User: What surface does this minibinder cover on its target, a core-binding (CB) domain-containing protein from Actinomycetes?

Target sequence: MVGDEYYPDHLLPVIREQEVRYRRFAELREQVLLEYGYNTARAYWGDLEDVFRWAVERDKDVLALTEKDVKQYIALLRRRKYSHNTIRRHVTTLRKLYDELISRGHRNDNPAKRVIVTSVATKPNAV

Starting binder: NERELKLGFKRAGERFEALRKKMRRRAAAGETEEEIEESEEELAKIEKRLIELLAEARIAGLEELKKELQKLLDEVDEAQEEAEERHHHHQ

Co-folded model of the target and the binder:
């Protein structure tokens, strides 16, 4: 229970399935991040790692998320008290991931395209 | 085993339903920030248990139980969104 490095034997197939899905996801992530400088790529790398883990926990394929799934993930980020800029970065990274899948012909829609990160009472006038 | 996993699902559902009723009563009575935080903590515990059950149901190949667990987890996620909105308004 304490520490996440202990895995009962009956969970090993789940872990192995996660490894296979991660390998495919990581390859795609690498392609998405090629256009960015190191610091930006590292931040986006972390964002994509987090959504992958979220999807695995819910028995979802991160590459097949729906718009509803993306909205649920964004709501989780709000519950974690992430800043609006951080949440916006997550949405941007997700849009790029699914744009890459579209460019490869693996899907024809971007589930993050219409997701808006609403800033409650944000003052946009830091002009 | 399947029987134990189904019992775990039933208990998690009962725990969630009991919590939802308590949350509705508190909301109607003008809940405090402490009560909202308490509900958020309990929702997180139910979420963690459901994630564990879902992983075990997947290993056991119990497809119908997996779907039921996913549906309940979606409901818990929605309740967490509602609690977060109320917590935000208290601040």
């Amino acid at each position: 229970m304490v520490g996440d490095e202990y895995y009962p034997d009956h969970l090993l197939p789940v872990i192995r399935e996660q490894e296979v899905r991660y390998r495919r996801f990581a390859e795609l992530r690498e392609q998405v991040l090629l256009e960015y400088g190191y610091n930006t790529a590292r931040a986006y790398w972390g964002d994509l790692e987090d959504v992958f883990r979220w999807a695995v926990e819910r028995d979802k394929d991160v590459l097949a998320l729906t718009e509803k799934d993306v909205k649920q993930y964004i709501a989780l980020l709000r519950r974690r008290k992430y800043s609006h800029n951080t949440i916006r970065r997550h949405v941007t990274t997700l849009r790029k991931l699914y744009d890459e899948l579209i460019s490869r012909g693996h899907r024809n829609d971007n589930p993050a395209k219409r997701v808006i990160v609403t800033s409650v009472a944000t003052k946009p006038n830091a002009v | 085993n399947e029987r134990e996993l189904k019992l775990g699902f039933k208990r998690a559902g009962e725990r969630f339903e009991a919590l939802r009723k308590k949350m509705r009563r508190r909301a109607a009575a003008g809940e405090t920030e402490e009560e909202i935080e308490e509900s958020e903590e309990e929702l997180a515990k139910i979420e963690k248990r459901l994630i564990e059950l879902l992983a075990e149901a997947r290993i056991a190949g119990l497809e119908e139980l997996k779907k039921e667990l996913q549906k309940l987890l979606d409901e818990v996620d929605e309740a967490q969104e509602e609690a977060e909105e109320r917590h935000h308004h208290h601040q």

Model: It covers a mostly helical, highly charged face. The binder's second helix lies against the target's His10, Leu11 and Val14 and the neighboring Glu57, Arg58 and Asp59. Its third helix runs past the same Arg58 and Asp59 toward Gln72, Ala75 and Arg79. Structures and binding changes are computed, not measured, with each outcome reflecting a model's rating of that variant's interface.

User: What does Glu47Asp/Glu56Leu do to the binder?

Model: It scores below the starting design. Binder Glu47, in the second helix, forms a salt bridge with target Arg58, while Glu56 has no consistent partner. Aspartate keeps the charge but may be too short to reach. The variant cannot be placed reliably on the target, however, so its contacts are unknown and either substitution could be responsible.

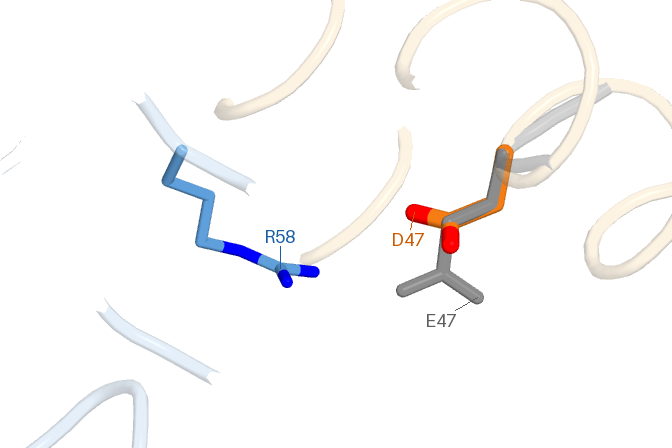
Glu47Asp beside target Arg58, overlaid on the earlier design's pose, with the old side chain gray, the new one orange and target residues blue. The close-ups each come from a single predicted structure, whose polar contacts are dashed; a bond that most other predictions lack is treated as absent in the text.

User: And Glu47Ala/Ile51Lys?

Model: This pair is predicted to destabilize the complex, and no dependable binding arrangement emerges. Alanine cannot make the salt bridge to target Arg58. One turn along, binder Ile51 rests against target Glu57, and although lysine might pair with that acid, it gives up a compact hydrophobic surface. Either loss could matter.

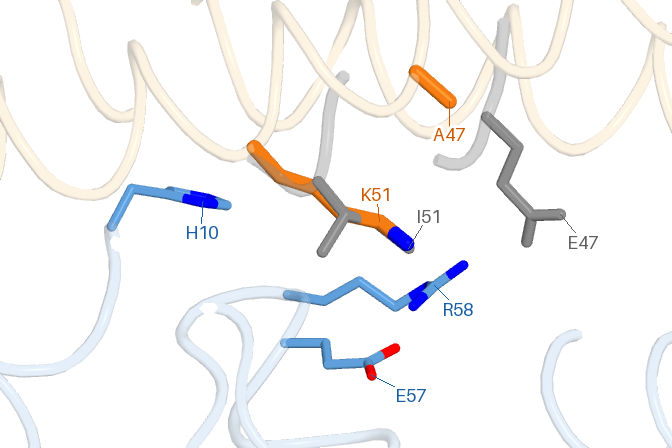
Glu47Ala/Ile51Lys with target His10, Glu57 and Arg58.

User: How does Ala55Met/Asp77Phe fare?

Model: It is expected to be a stronger binder and becomes the working design. In the third helix, binder Asp77 trades its salt bridge with target Arg58 for a phenylalanine lying against Gln72, Ala75 and Arg79. Binder Glu81 leaves Ala75 and forms salt bridges with target Arg78 and Arg79, and binder Glu84 also pairs with Arg79. Met55 just grazes target Glu57, where alanine had no steady contact.

A ring suits the methyl group of alanine and the hydrocarbon stems of glutamine and arginine, so Phe77 is the likelier contributor, though the two substitutions arrive together.

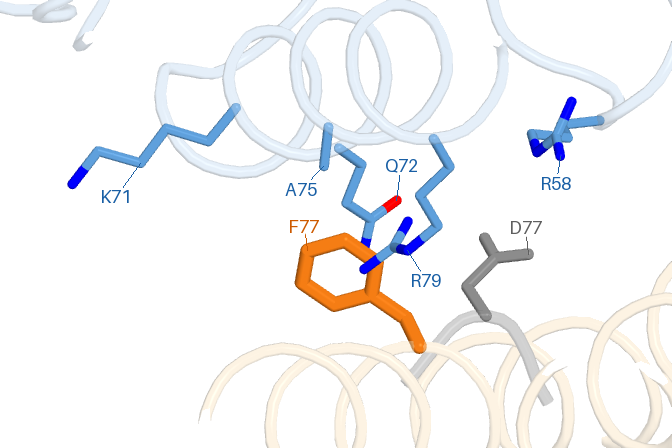
Asp77Phe among target Arg58, Lys71, Gln72, Ala75 and Arg79.

User: What about Arg58Val/Gln70Arg?

Model: The variant scores above the working design and replaces it. The binder's own Arg58 touches target Val14, hydrogen-bonds to the Val56 backbone and forms a salt bridge with Asp59. Valine keeps only a packing contact with Asp59. Meanwhile, binder position 70 exchanges a hydrogen bond to the backbone of target Arg58 for a salt bridge with Asp59, and binder Met55 now reaches target Val14.

In effect, a positive partner for Asp59 moves from the second helix to the third, perhaps leaving room for closer hydrophobic packing.

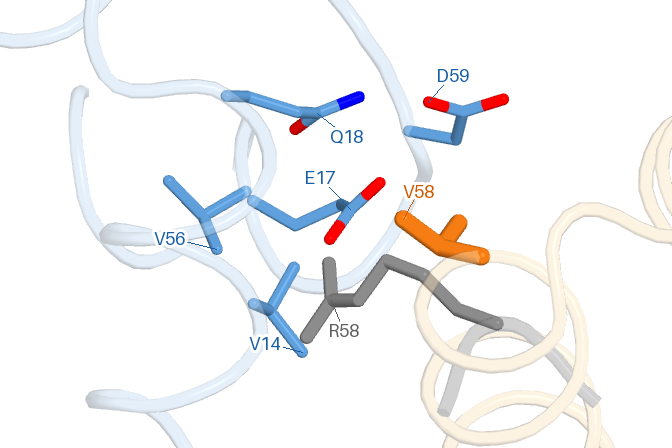
Arg58Val with target Val14, Glu17, Gln18, Val56 and Asp59.

User: What happens with Leu73Tyr/Phe77Glu?

Model: It is predicted to be very damaging, and the model finds no convincing placement. Binder Leu73 has no steady contact in the working design, whereas Phe77 covers target Gln72, Ala75 and Arg79. Glutamate might seem a match for the nearby arginines, but it removes the ring's broad surface. That is a plausible cause, although the bulkier Tyr73 could also interfere.

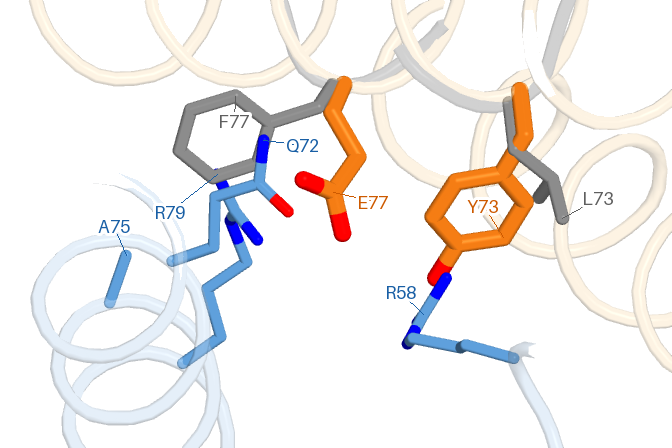
Leu73Tyr/Phe77Glu overlaid on the earlier pose, with target Arg58, Gln72, Ala75 and Arg79.

User: How about Ile51Val/Leu54Ile?

Model: This variant scores far below the working design, with its position on the target unresolved. Binder Ile51 sits against target Glu57, and Leu54 against Arg58 and Asp59. Both replacements remain hydrophobic, but valine is shorter and isoleucine branches closer to the backbone than leucine. Shape may therefore matter at one or both positions.

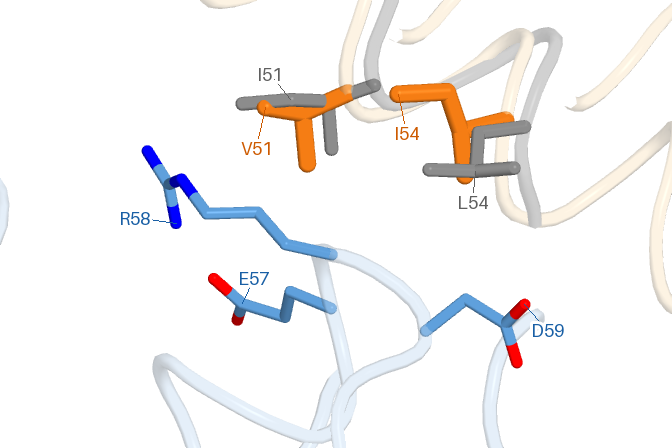
Ile51Val/Leu54Ile beside target Glu57, Arg58 and Asp59.

User: What does Phe77Met do by itself?

Model: It is expected to be a much weaker binder. Methionine keeps the contact with target Gln72 and picks up Arg58, but loses Ala75 and Arg79. Binder Glu81 also loses its salt bridge with Arg79, and new packing by binder Arg70 on Asp59 and Leu73 on Arg58 does not compensate. This single substitution suggests that hydrophobicity is not enough here, and that the flat, rigid ring helps seat the helix against Ala75 and Arg79.

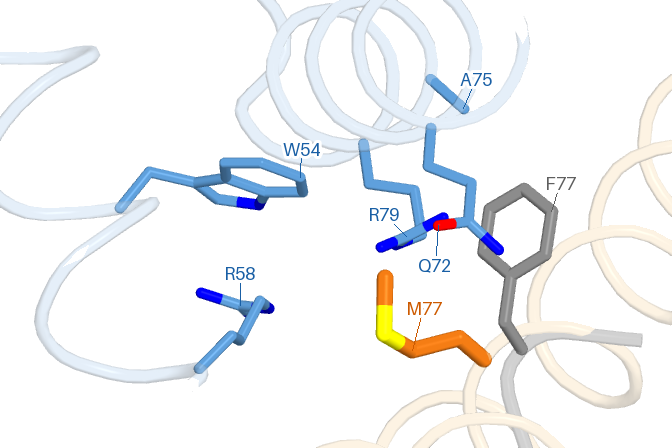
Phe77Met with target Trp54, Arg58, Gln72, Ala75 and Arg79.

User: And Ile51Arg/Leu54Lys?

Model: The pair is predicted to destabilize the complex severely, leaving no trustworthy pose. The original side chains pack along target Glu57, Arg58 and Asp59. Two of those are acids, but positive charges placed here would also lie near the target's Arg58 and could be costly to bury. This stretch seems to favor nonpolar contact despite its charges.

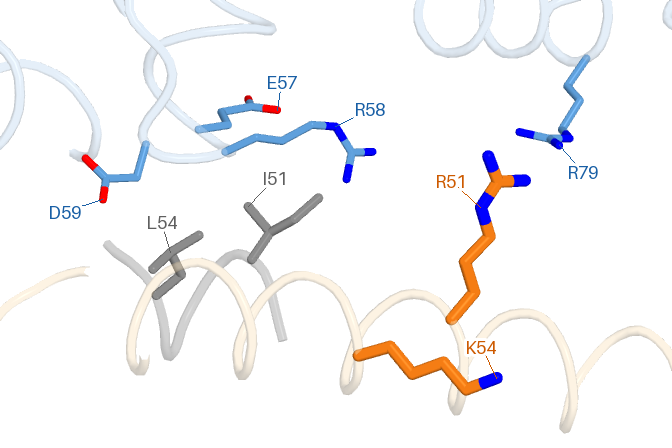
Ile51Arg/Leu54Lys overlaid on the earlier pose, with target Glu57, Arg58, Asp59 and Arg79.

User: What is the effect of Leu62Asp?

Model: It is predicted to be advantageous, and Asp62 joins the working design. The position lies in the loop between the binder's second and third helices, and neither side chain makes steady contact with the target, so contacts do not explain the gain. Aspartate often suits turns and helix starts, which might be relevant.

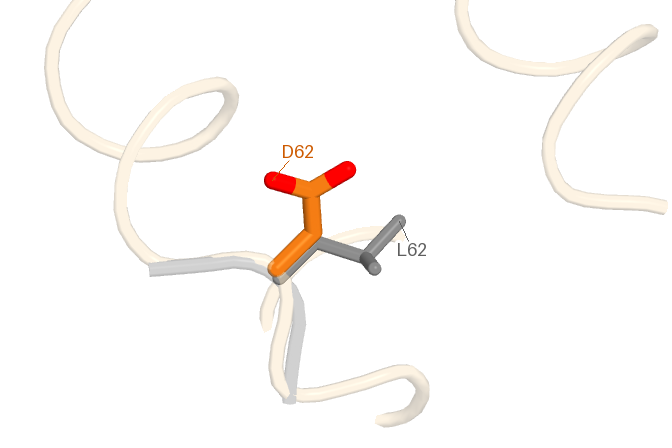
Leu62Asp, with no target residue close enough to be drawn.

User: How does Glu47Ser/Met55Val compare?

Model: It scores well below the working design and yields no reliable complex. Serine cannot replace the salt bridge from binder Glu47 to target Arg58. In the working design, Met55 now lies against target His10, Leu11 and Val14, a patch that the short valine probably cannot span. The two possible losses cannot be separated.

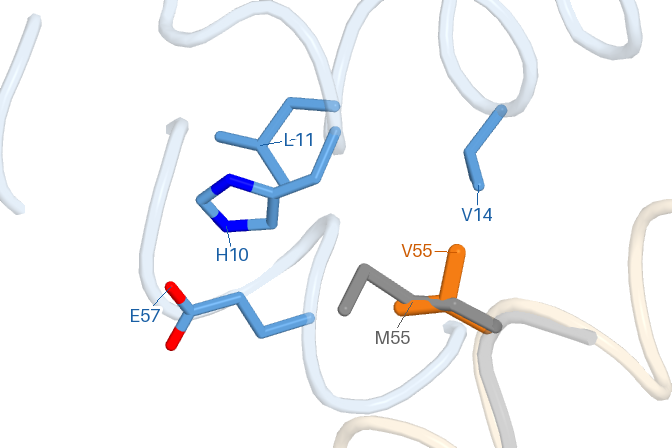
Met55Val overlaid on the earlier pose, with target His10, Leu11, Val14 and Glu57.

User: What about Leu7Tyr/Ile59Asp?

Model: A far weaker binder is expected, with no clear binding orientation. Leu7, in the binder's first helix, has no regular target contact, but binder Ile59 rests on target Pro13 and Val14. Aspartate would bring a charge onto that nonpolar patch, near the acidic Glu17. It is the more obvious suspect, though Tyr7 could disturb the binder's own fold.

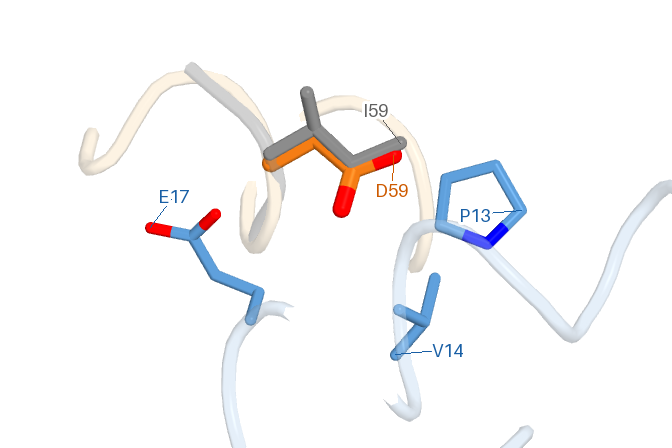
Ile59Asp overlaid on the earlier pose, with target Pro13, Val14 and Glu17.

User: What does Lys66Arg do?

Model: It is predicted to be highly damaging. Binder Lys66, early in the third helix, forms a salt bridge with target Asp59. Arginine keeps the positive charge and could in principle do the same, yet the model no longer settles on a pose. The known contacts offer no clear explanation.

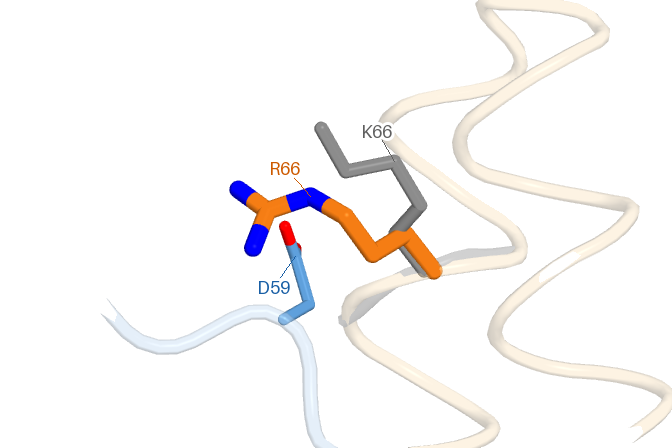
Lys66Arg overlaid on the earlier pose, with target Asp59.

User: And Leu54Glu?

Model: This scores far below the working design, again without a credible placement. Binder Leu54 packs against target Arg58 and Asp59. Glutamate could attract the arginine, but it would replace a hydrophobic contact with a negative charge close to Glu57 and Asp59. Because nothing else changes, this is direct support for leucine over an acid here.

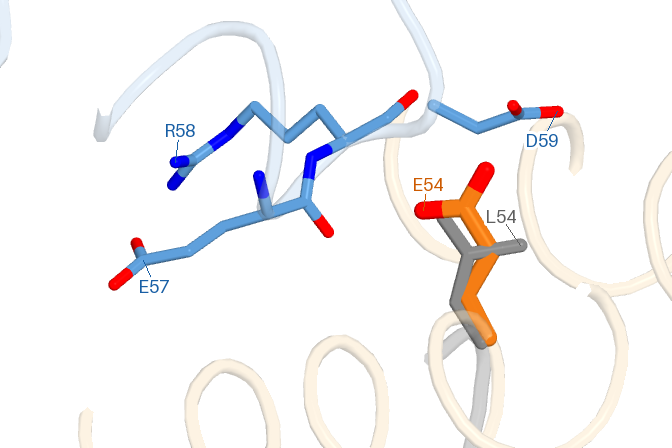
Leu54Glu overlaid on the earlier pose, with target Glu57, Arg58 and Asp59.

User: What happens with Lys48Asp/Lys66Arg?

Model: The combination is predicted to stabilize the complex, and both substitutions enter the working design. Arg66 keeps the salt bridge to target Asp59, though it comes close to the like-charged Arg21. Binder Val58 gains contact with target Glu17 and Arg70 packs against Asp59, while binder Glu84 loses a salt bridge with target Arg78.

Since Lys66Arg alone scores so poorly, Asp48 makes the difference between the two variants. Yet position 48, in the second helix, has no steady target contact before or after. An indirect effect on charge balance or helix placement is possible, but the contacts do not establish one.

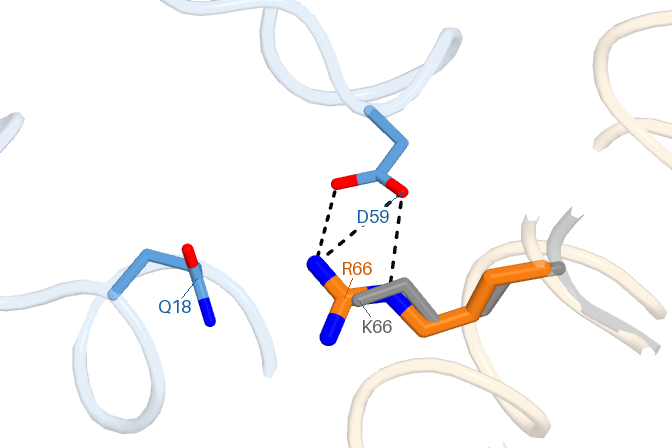
Lys66Arg with target Gln18 and Asp59.

User: How does Arg58's replacement change things in Val58His/Ile59Val?

Model: This variant is expected to be a much weaker binder. Binder Val58 touches target Glu17, Gln18 and Asp59, whereas histidine contacts only Val14. Shortening binder Ile59 to valine leaves it merely brushing Pro13 and Val14. Binder Met55 also loses target His10, and Arg66 moves away from Arg21. The end of the second helix appears to fit less snugly, which probably outweighs any relief from repulsion.

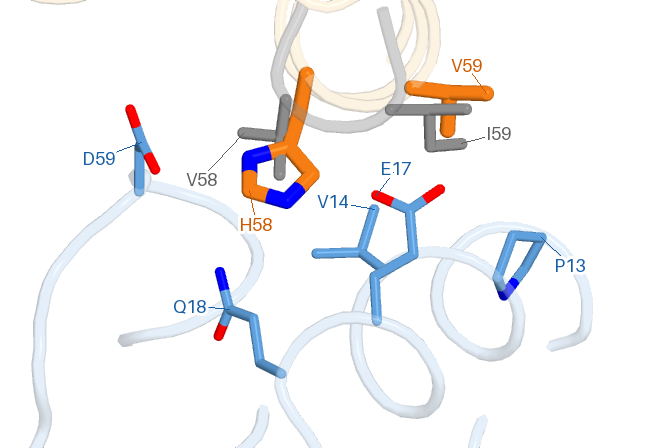
Val58His/Ile59Val with target Pro13, Val14, Glu17, Gln18 and Asp59.

User: And Leu54Val/Arg70Ile?

Model: It is predicted to destabilize the complex greatly, and its pose is uncertain. Binder Leu54 packs on target Arg58 and Asp59, while Arg70 both lies against Asp59 and pairs with its charge. Valine shortens the first contact and isoleucine cannot form the salt bridge, so Asp59 probably loses support from both helices.

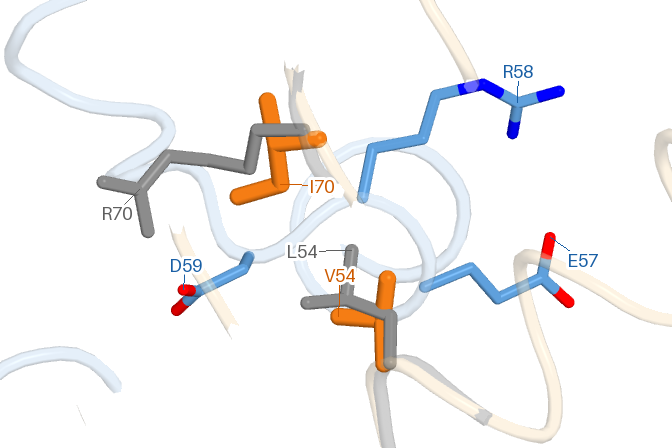
Leu54Val/Arg70Ile overlaid on the earlier pose, with target Glu57, Arg58 and Asp59.

User: Which design comes out best overall?

Model: The working design carrying Lys48Asp/Ala55Met/Arg58Val/Leu62Asp/Lys66Arg/Gln70Arg/Asp77Phe. It scores far above the start, and its interface is predicted with confidence.

Final binder: NERELKLGFKRAGERFEALRKKMRRRAAAGETEEEIEESEEELAKIEDRLIELLMEAVIAGDEELRKELRKLLDEVFEAQEEAEERHHHHQ

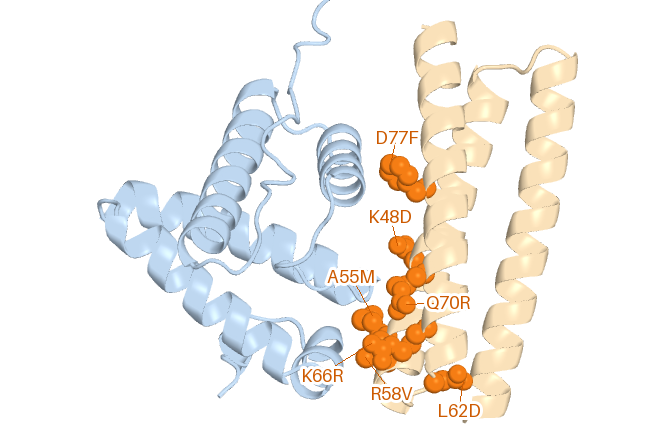
The whole final complex, with the target pale blue, the binder pale orange and side chains that differ from the start as orange spheres.

User: So what does this target want from a binder?

Model: The predictions favor well-fitted hydrophobic side chains flanked by salt bridges. On the binder's second helix, Ile51 and Leu54 cover target Glu57 to Asp59, Met55 and Ile59 cover His10, Pro13 and Val14, and a compact Val58 fits by Glu17, Gln18 and Asp59. On the third, the ring of Phe77 lies over target Gln72, Ala75 and Arg79.

Around these, the favored design offers binder Glu47 to target Arg58, Arg66 and Arg70 to Asp59, Asp74 to Gln72, and Glu81 and Glu84 to the Arg78 and Arg79 patch. Away from the interface, Asp62 is favored, and Arg66 scores well only when Asp48 accompanies it.

The predictions argue against adding charge at binder positions 51, 54 and 59, shrinking the second helix's hydrophobic contacts, or giving up Glu47 or the ring at 77. Support is firmest for Leu54 and Phe77, where single substitutions isolate the effect, while the rest of these cautions come from paired changes.